Reading side chains in a nanobody designed against a fibronectin type III domain protein

The target, a fibronectin type III domain protein from Lentzea atacamensis (possibly just one domain of it): MTDRPCVVAVERTEDTLTVVWSYPDADAFNVQWWEERGRPRKGVEVAARRYTVRDAEPHRTYGFSVEACQKRFLGRSTCTPWYSVVVPAVRSLPGRGFADAGHP

The starting nanobody: QVQLVESGGGLAKPGGSLRLSCVATGTILSVSTVGWYRQAPGKDRELVAEITLAGSINYADSVKGRFTISRDDAKNAVYLQMSDLKSEDTAVYYCNIRRYYLAGGVLVVASYWGQGTRVTVSS

The site combines target strands with a loop stretch near the C-terminus. The binder's L53, in CDR2, lies against target E11, T18 and V20, while its Y100, in CDR3, pairs backbone to backbone with target V10 and reaches the loop at P94. Residues are numbered sequentially along each chain, not by an antibody scheme. Nothing here has been made or measured; all structures and outcomes are computed. Each variant is compared with its parent, the best design so far.

R98, in the binder's CDR3, only grazes target G95, R96 and D100. Is predicted binding better after R98->Y, or not? Not better; it is about the same, and the parent stays. The tyrosine rests against target R96, while the binder's R99 loses its hydrogen bond to target V8. A positive charge seems unnecessary at position 98.

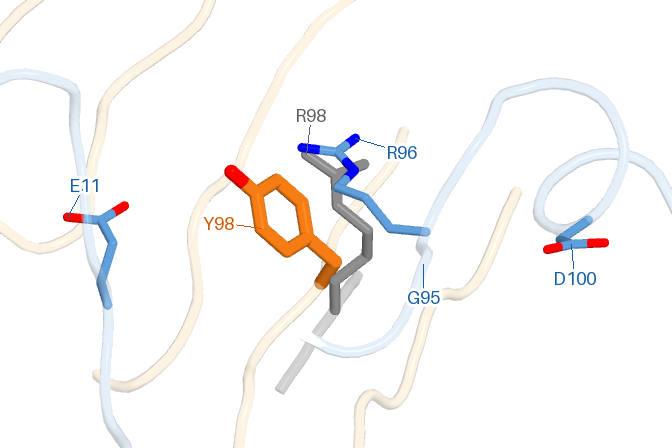
R98->Y near target E11, G95, R96 and D100, with the old side chain gray, the new one orange and target residues blue. The close-ups each come from a single predicted structure, whose polar contacts are dashed; the discussion ignores those that don't recur across predictions.

Does R98->K, replacing the same lightly engaged arginine, affect how the binder holds the target? It seems to: predicted binding weakens sharply, and no reliable pose emerges. Lysine keeps the charge that tyrosine gives up, so charge is an unlikely cause, and the contacts offer no explanation.

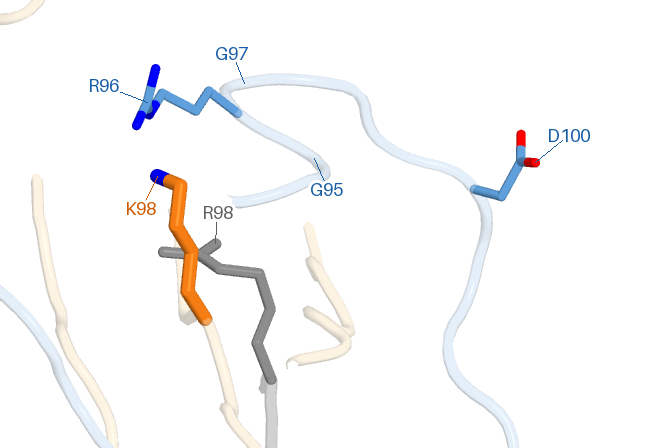
R98->K near target G95, R96, G97 and D100.

Next along CDR3, R99 hydrogen-bonds to the backbone of target V8. Should R99->T be considered a gain-of-binding variant? No, it is predicted to lose heavily, with no dependable placement on the target. Threonine is probably too short to reach V8, but R98->Y loses that bond harmlessly, so the bond alone cannot account for this.

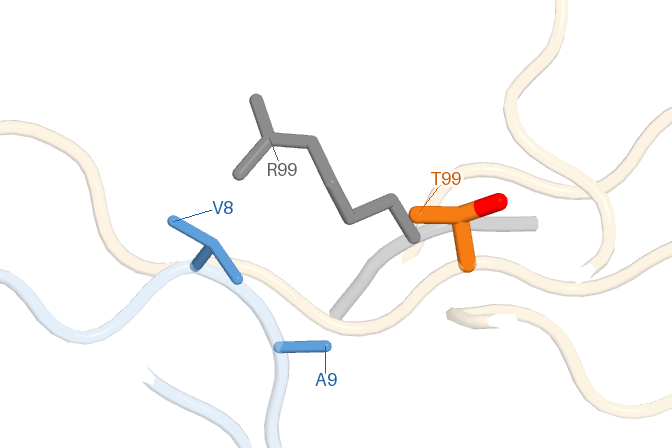
R99->T near target V8 and A9.

Y101, also in CDR3, brushes target V8 and V10. True or false: compared with the parent, Y101->R changes binding very little? False; modelled binding deteriorates. The arginine skims only V8, and the binder's L102 loses contact with target P88. A charged group plausibly suits these valines less well than an aromatic ring does.

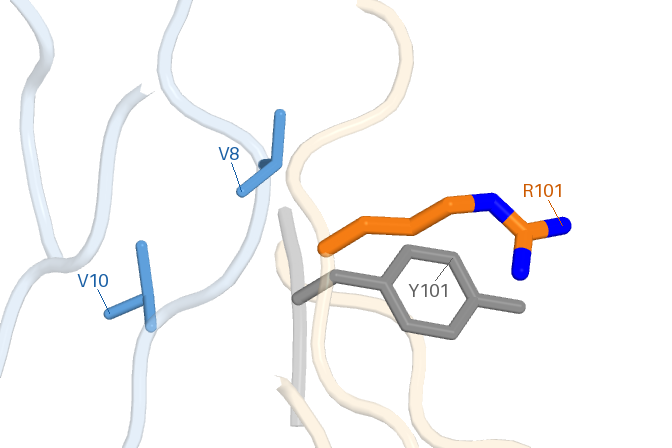
Y101->R near target V8 and V10.

L53, in CDR2, packs against target E11, T18 and V20 and makes backbone hydrogen bonds to target E11 and R50. Is binding better after L53->R, or not? Not. It is predicted to be far worse, and the complex cannot be modelled with confidence. Although E11 offers an opposite charge, a long, charged side chain probably fits poorly against T18 and V20.

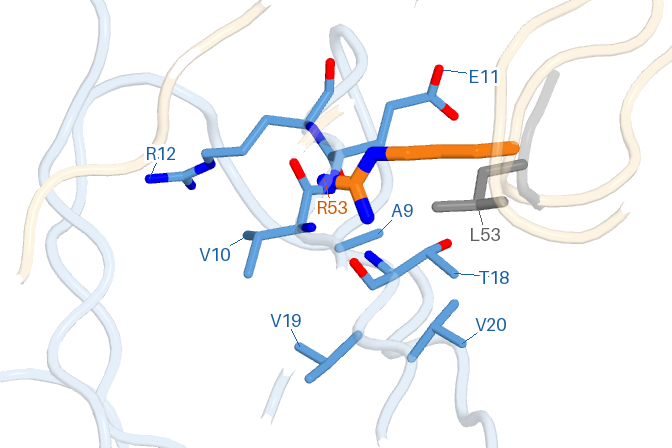
L53->R laid onto the parent's pose, near target E11, R12, T18 and V20.

V109, in CDR3, makes only glancing contact with target G95. Does V109->T affect binding? It seems to: computed binding weakens greatly, leaving no trustworthy pose. The two side chains are nearly the same size, so added polarity is the likely cause, perhaps by unsettling the binder's own loop.

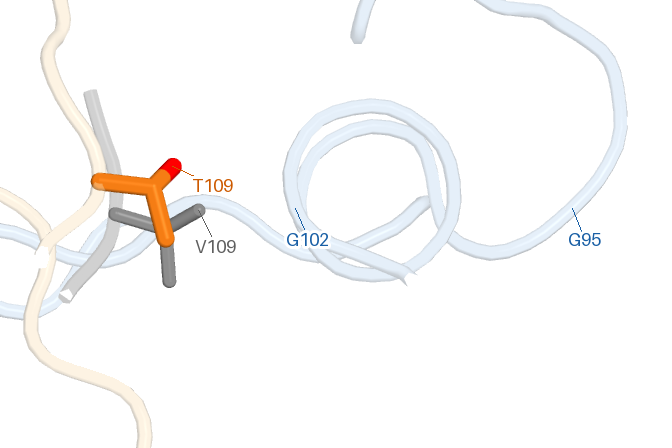
V109->T near target G95 and G102.

A54, in CDR2, lies just within reach of target E11, T16, T18, T52 and R54. Should A54->V count as a gain-of-binding variant? No, the predicted loss is large, and the binder finds no convincing position. With so many neighbors close by, there may be no room for a branched side chain.

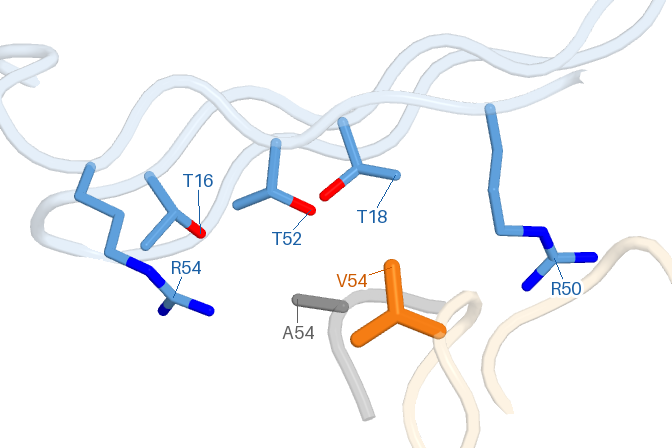
A54->V near target T16, T18, R50, T52 and R54.

Besides its backbone pairing with target V10, the binder's Y100 leans on target E11 and P94 and hydrogen-bonds to the P94 backbone. True or false: Y100->T changes predicted binding very little? True, and the parent is kept. Threonine preserves the pairing and touches V10 and E11 but gives up P94, while contacts elsewhere come and go. The backbone pairing may matter more here than the ring.

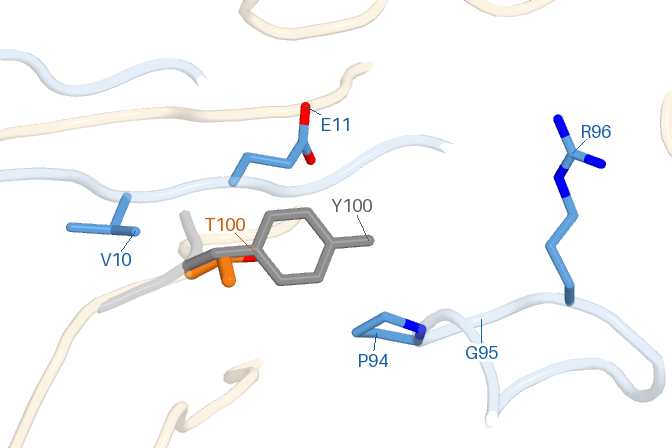
Y100->T near target V10, E11 and P94.

Back in CDR2, L53 covers target E11, T18 and V20. Is binding better after L53->V, or not? Not. It is computed to be much worse, with no reliable pose. Valine is still nonpolar but is shorter and branches next to the backbone, which suggests that leucine's reach and shape matter.

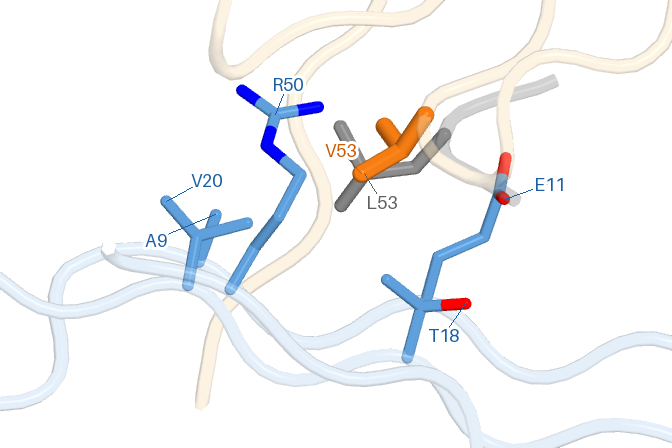
L53->V near target E11, T18, V20 and R50.

Does L53->T, at that same contact with the target's strands, affect binding? It seems to: predicted binding falls steeply, and the placement is again uncertain. Threonine shares valine's shape and adds a hydroxyl, which apparently cannot make up for leucine's packing.

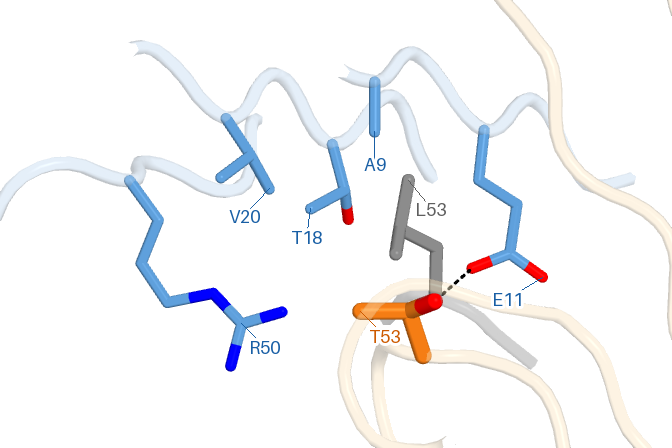
L53->T near target E11, T18, V20 and R50.

G105, in CDR3, just meets target P88. Should G105->F be considered a gain-of-binding variant? No, it is expected to bind far more weakly, and no credible complex appears. The loop may need glycine's backbone freedom, or it may lack space for a ring.

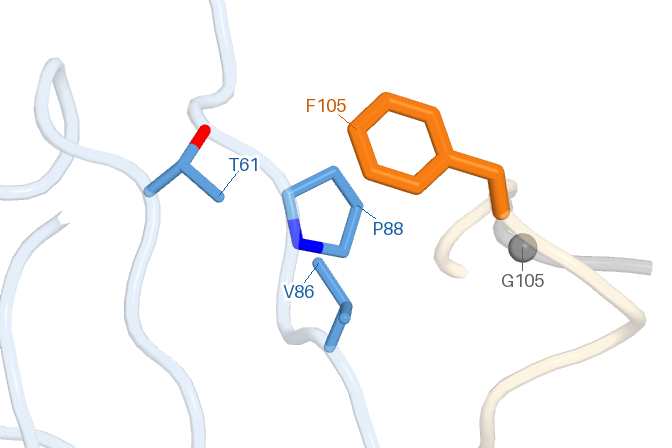
G105->F near target T61, V86 and P88.

S111, late in CDR3, hydrogen-bonds to target D100. True or false: S111->T changes modelled binding very little? True, so the parent stands. Threonine makes no lasting contact with the target, suggesting that the serine's bond contributes little.

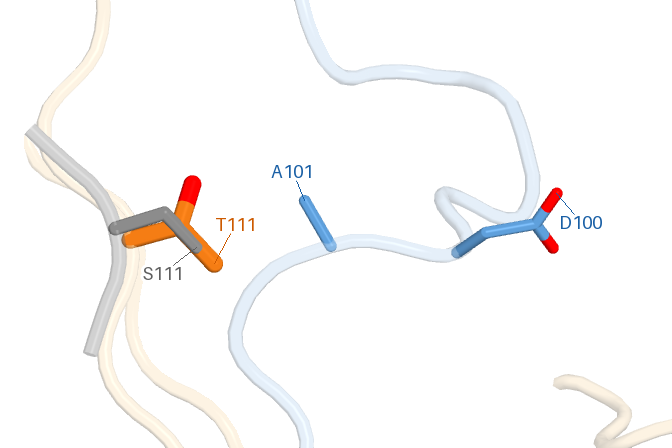
S111->T near target D100 and A101.

The binder's T52, in CDR2, grazes target E11. Is predicted binding better after T52->S, or not? Not better; it is essentially unchanged, and the mutation is left behind. Serine lightly touches target E11 and T13, so the missing methyl group appears to do little.

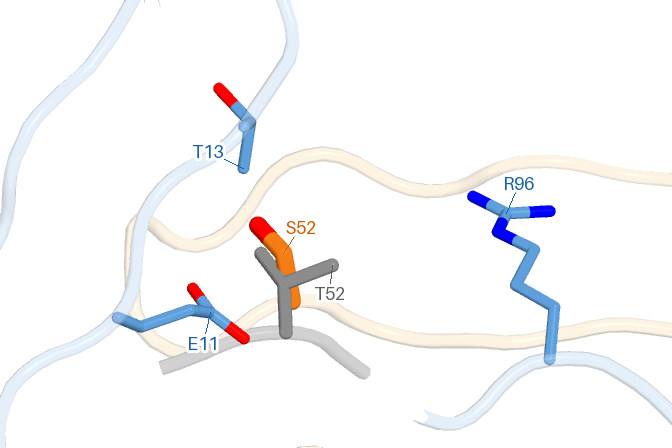
T52->S near target E11, T13 and R96.

L107, in CDR3, sits against target V10 and R12. Does L107->Y affect binding? It seems to: predicted binding improves, and this variant becomes the parent. Tyrosine keeps R12, trades V10 for target P88, V90 and L93, and hydrogen-bonds to the P88 backbone. The ring probably covers more of this nonpolar patch while its hydroxyl anchors it.

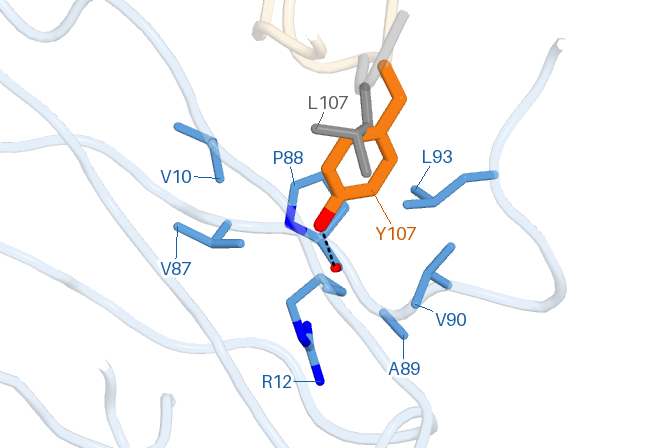
L107->Y near target V10, R12, P88, V90 and L93.

In the new parent, L53 still rests on target E11, T18 and V20. Should L53->N count as a gain-of-binding variant? No, computed binding drops sharply, without a dependable pose. Asparagine branches where leucine does but is polar. Together, the substitutions here suggest a need for both leucine's shape and its nonpolar surface.

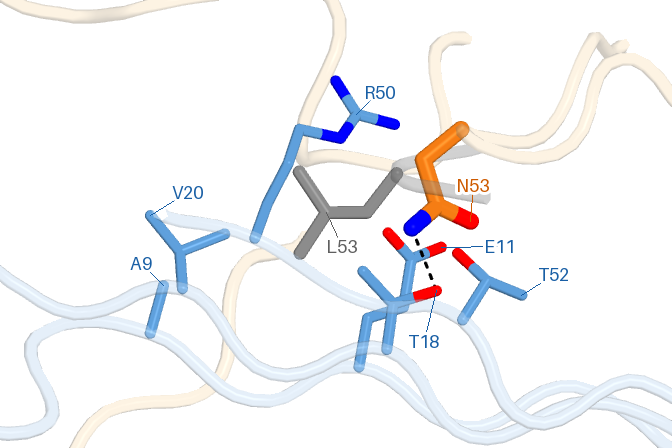
L53->N near target E11, T18, V20 and R50.

The binder's Y107 now contacts target R12, P88, V90 and L93 and bonds to the P88 backbone. True or false: Y107->F changes binding very little? False; predicted binding deteriorates greatly. Phenylalanine lies against target V10, V85, V87, P88 and L93 with no hydrogen bond, and losses elsewhere include the salt bridge from binder E50 to target R96. Only the hydroxyl is removed, so it likely sets the ring's position, and nonpolar contact alone does not compensate.

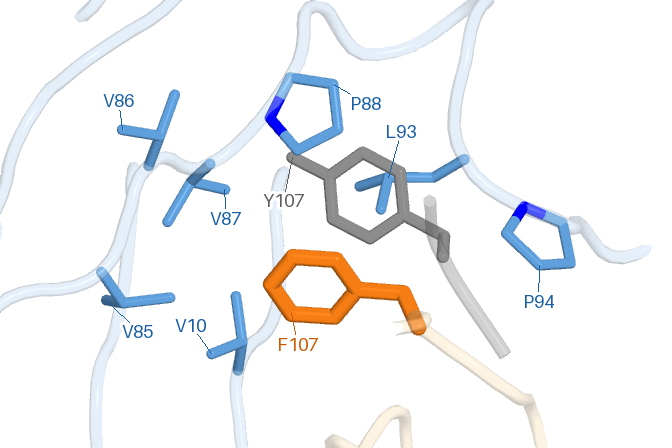
Y107->F near target V10, V85, V87, P88 and L93.

The parent's Y100 pairs with the backbone of target V10, touches target E11, L93 and P94, and bonds to the P94 backbone. Is predicted binding better after Y100->M, or not? Better, yes, and the mutation is carried forward. Methionine keeps the pairing and settles against V10, L93 and P94. The pose shifts: binder Y107 gains contact with target V10 and a hydrogen bond to the target V86 backbone, and the backbone of binder A54 bonds to target E11, while binder L53 and L102 lose some packing. A flexible, nonpolar chain may fit between strand and loop better than bulky tyrosine or short threonine, though the shift makes the cause hard to isolate.

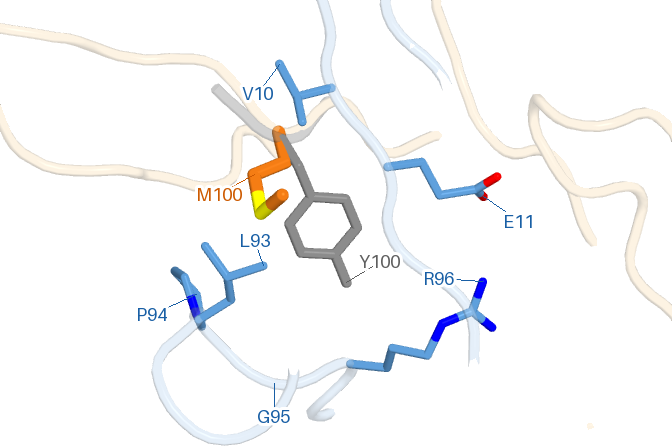
Y100->M near target V10, E11, L93 and P94.

The best design is L107->Y + Y100->M. It is predicted to bind far better than the starting nanobody, with moderate confidence in the modelled interface.

Its sequence: QVQLVESGGGLAKPGGSLRLSCVATGTILSVSTVGWYRQAPGKDRELVAEITLAGSINYADSVKGRFTISRDDAKNAVYLQMSDLKSEDTAVYYCNIRRMYLAGGVYVVASYWGQGTRVTVSS

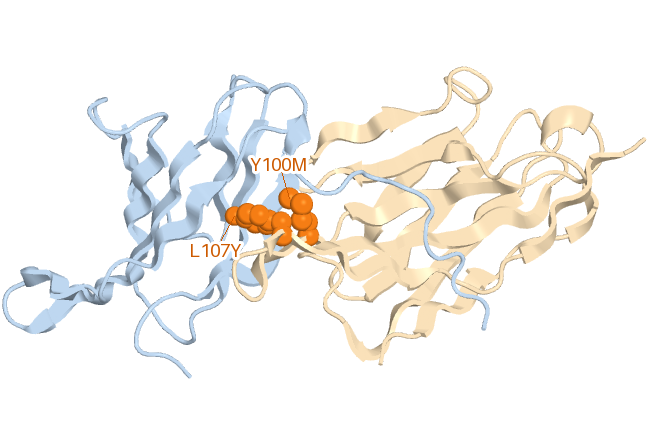
The whole complex, with the target pale blue, the binder pale orange and the side chains from L107->Y + Y100->M as orange spheres.

The predictions favor a binder that pairs with the target's strand at V10 and covers the nonpolar surface formed by V10, V87, P88, L93 and P94. In CDR3, that means methionine at 100 and tyrosine at 107, whose hydroxyl can reach the target backbone, supported by arginine at 99. In CDR2, they favor leucine at 53 against target E11 and T18, with a small alanine beside it at 54.

They disfavor shorter, polar or charged replacements at binder position 53, added bulk at 54 or 105, threonine at 99 or 109, arginine at 101, and a ring without its hydroxyl at 107. Positions 52 and 111 tolerate an exchange of serine and threonine, and 98 accepts tyrosine but not lysine. Light contact with the target is therefore no guarantee that a binder residue can be changed safely.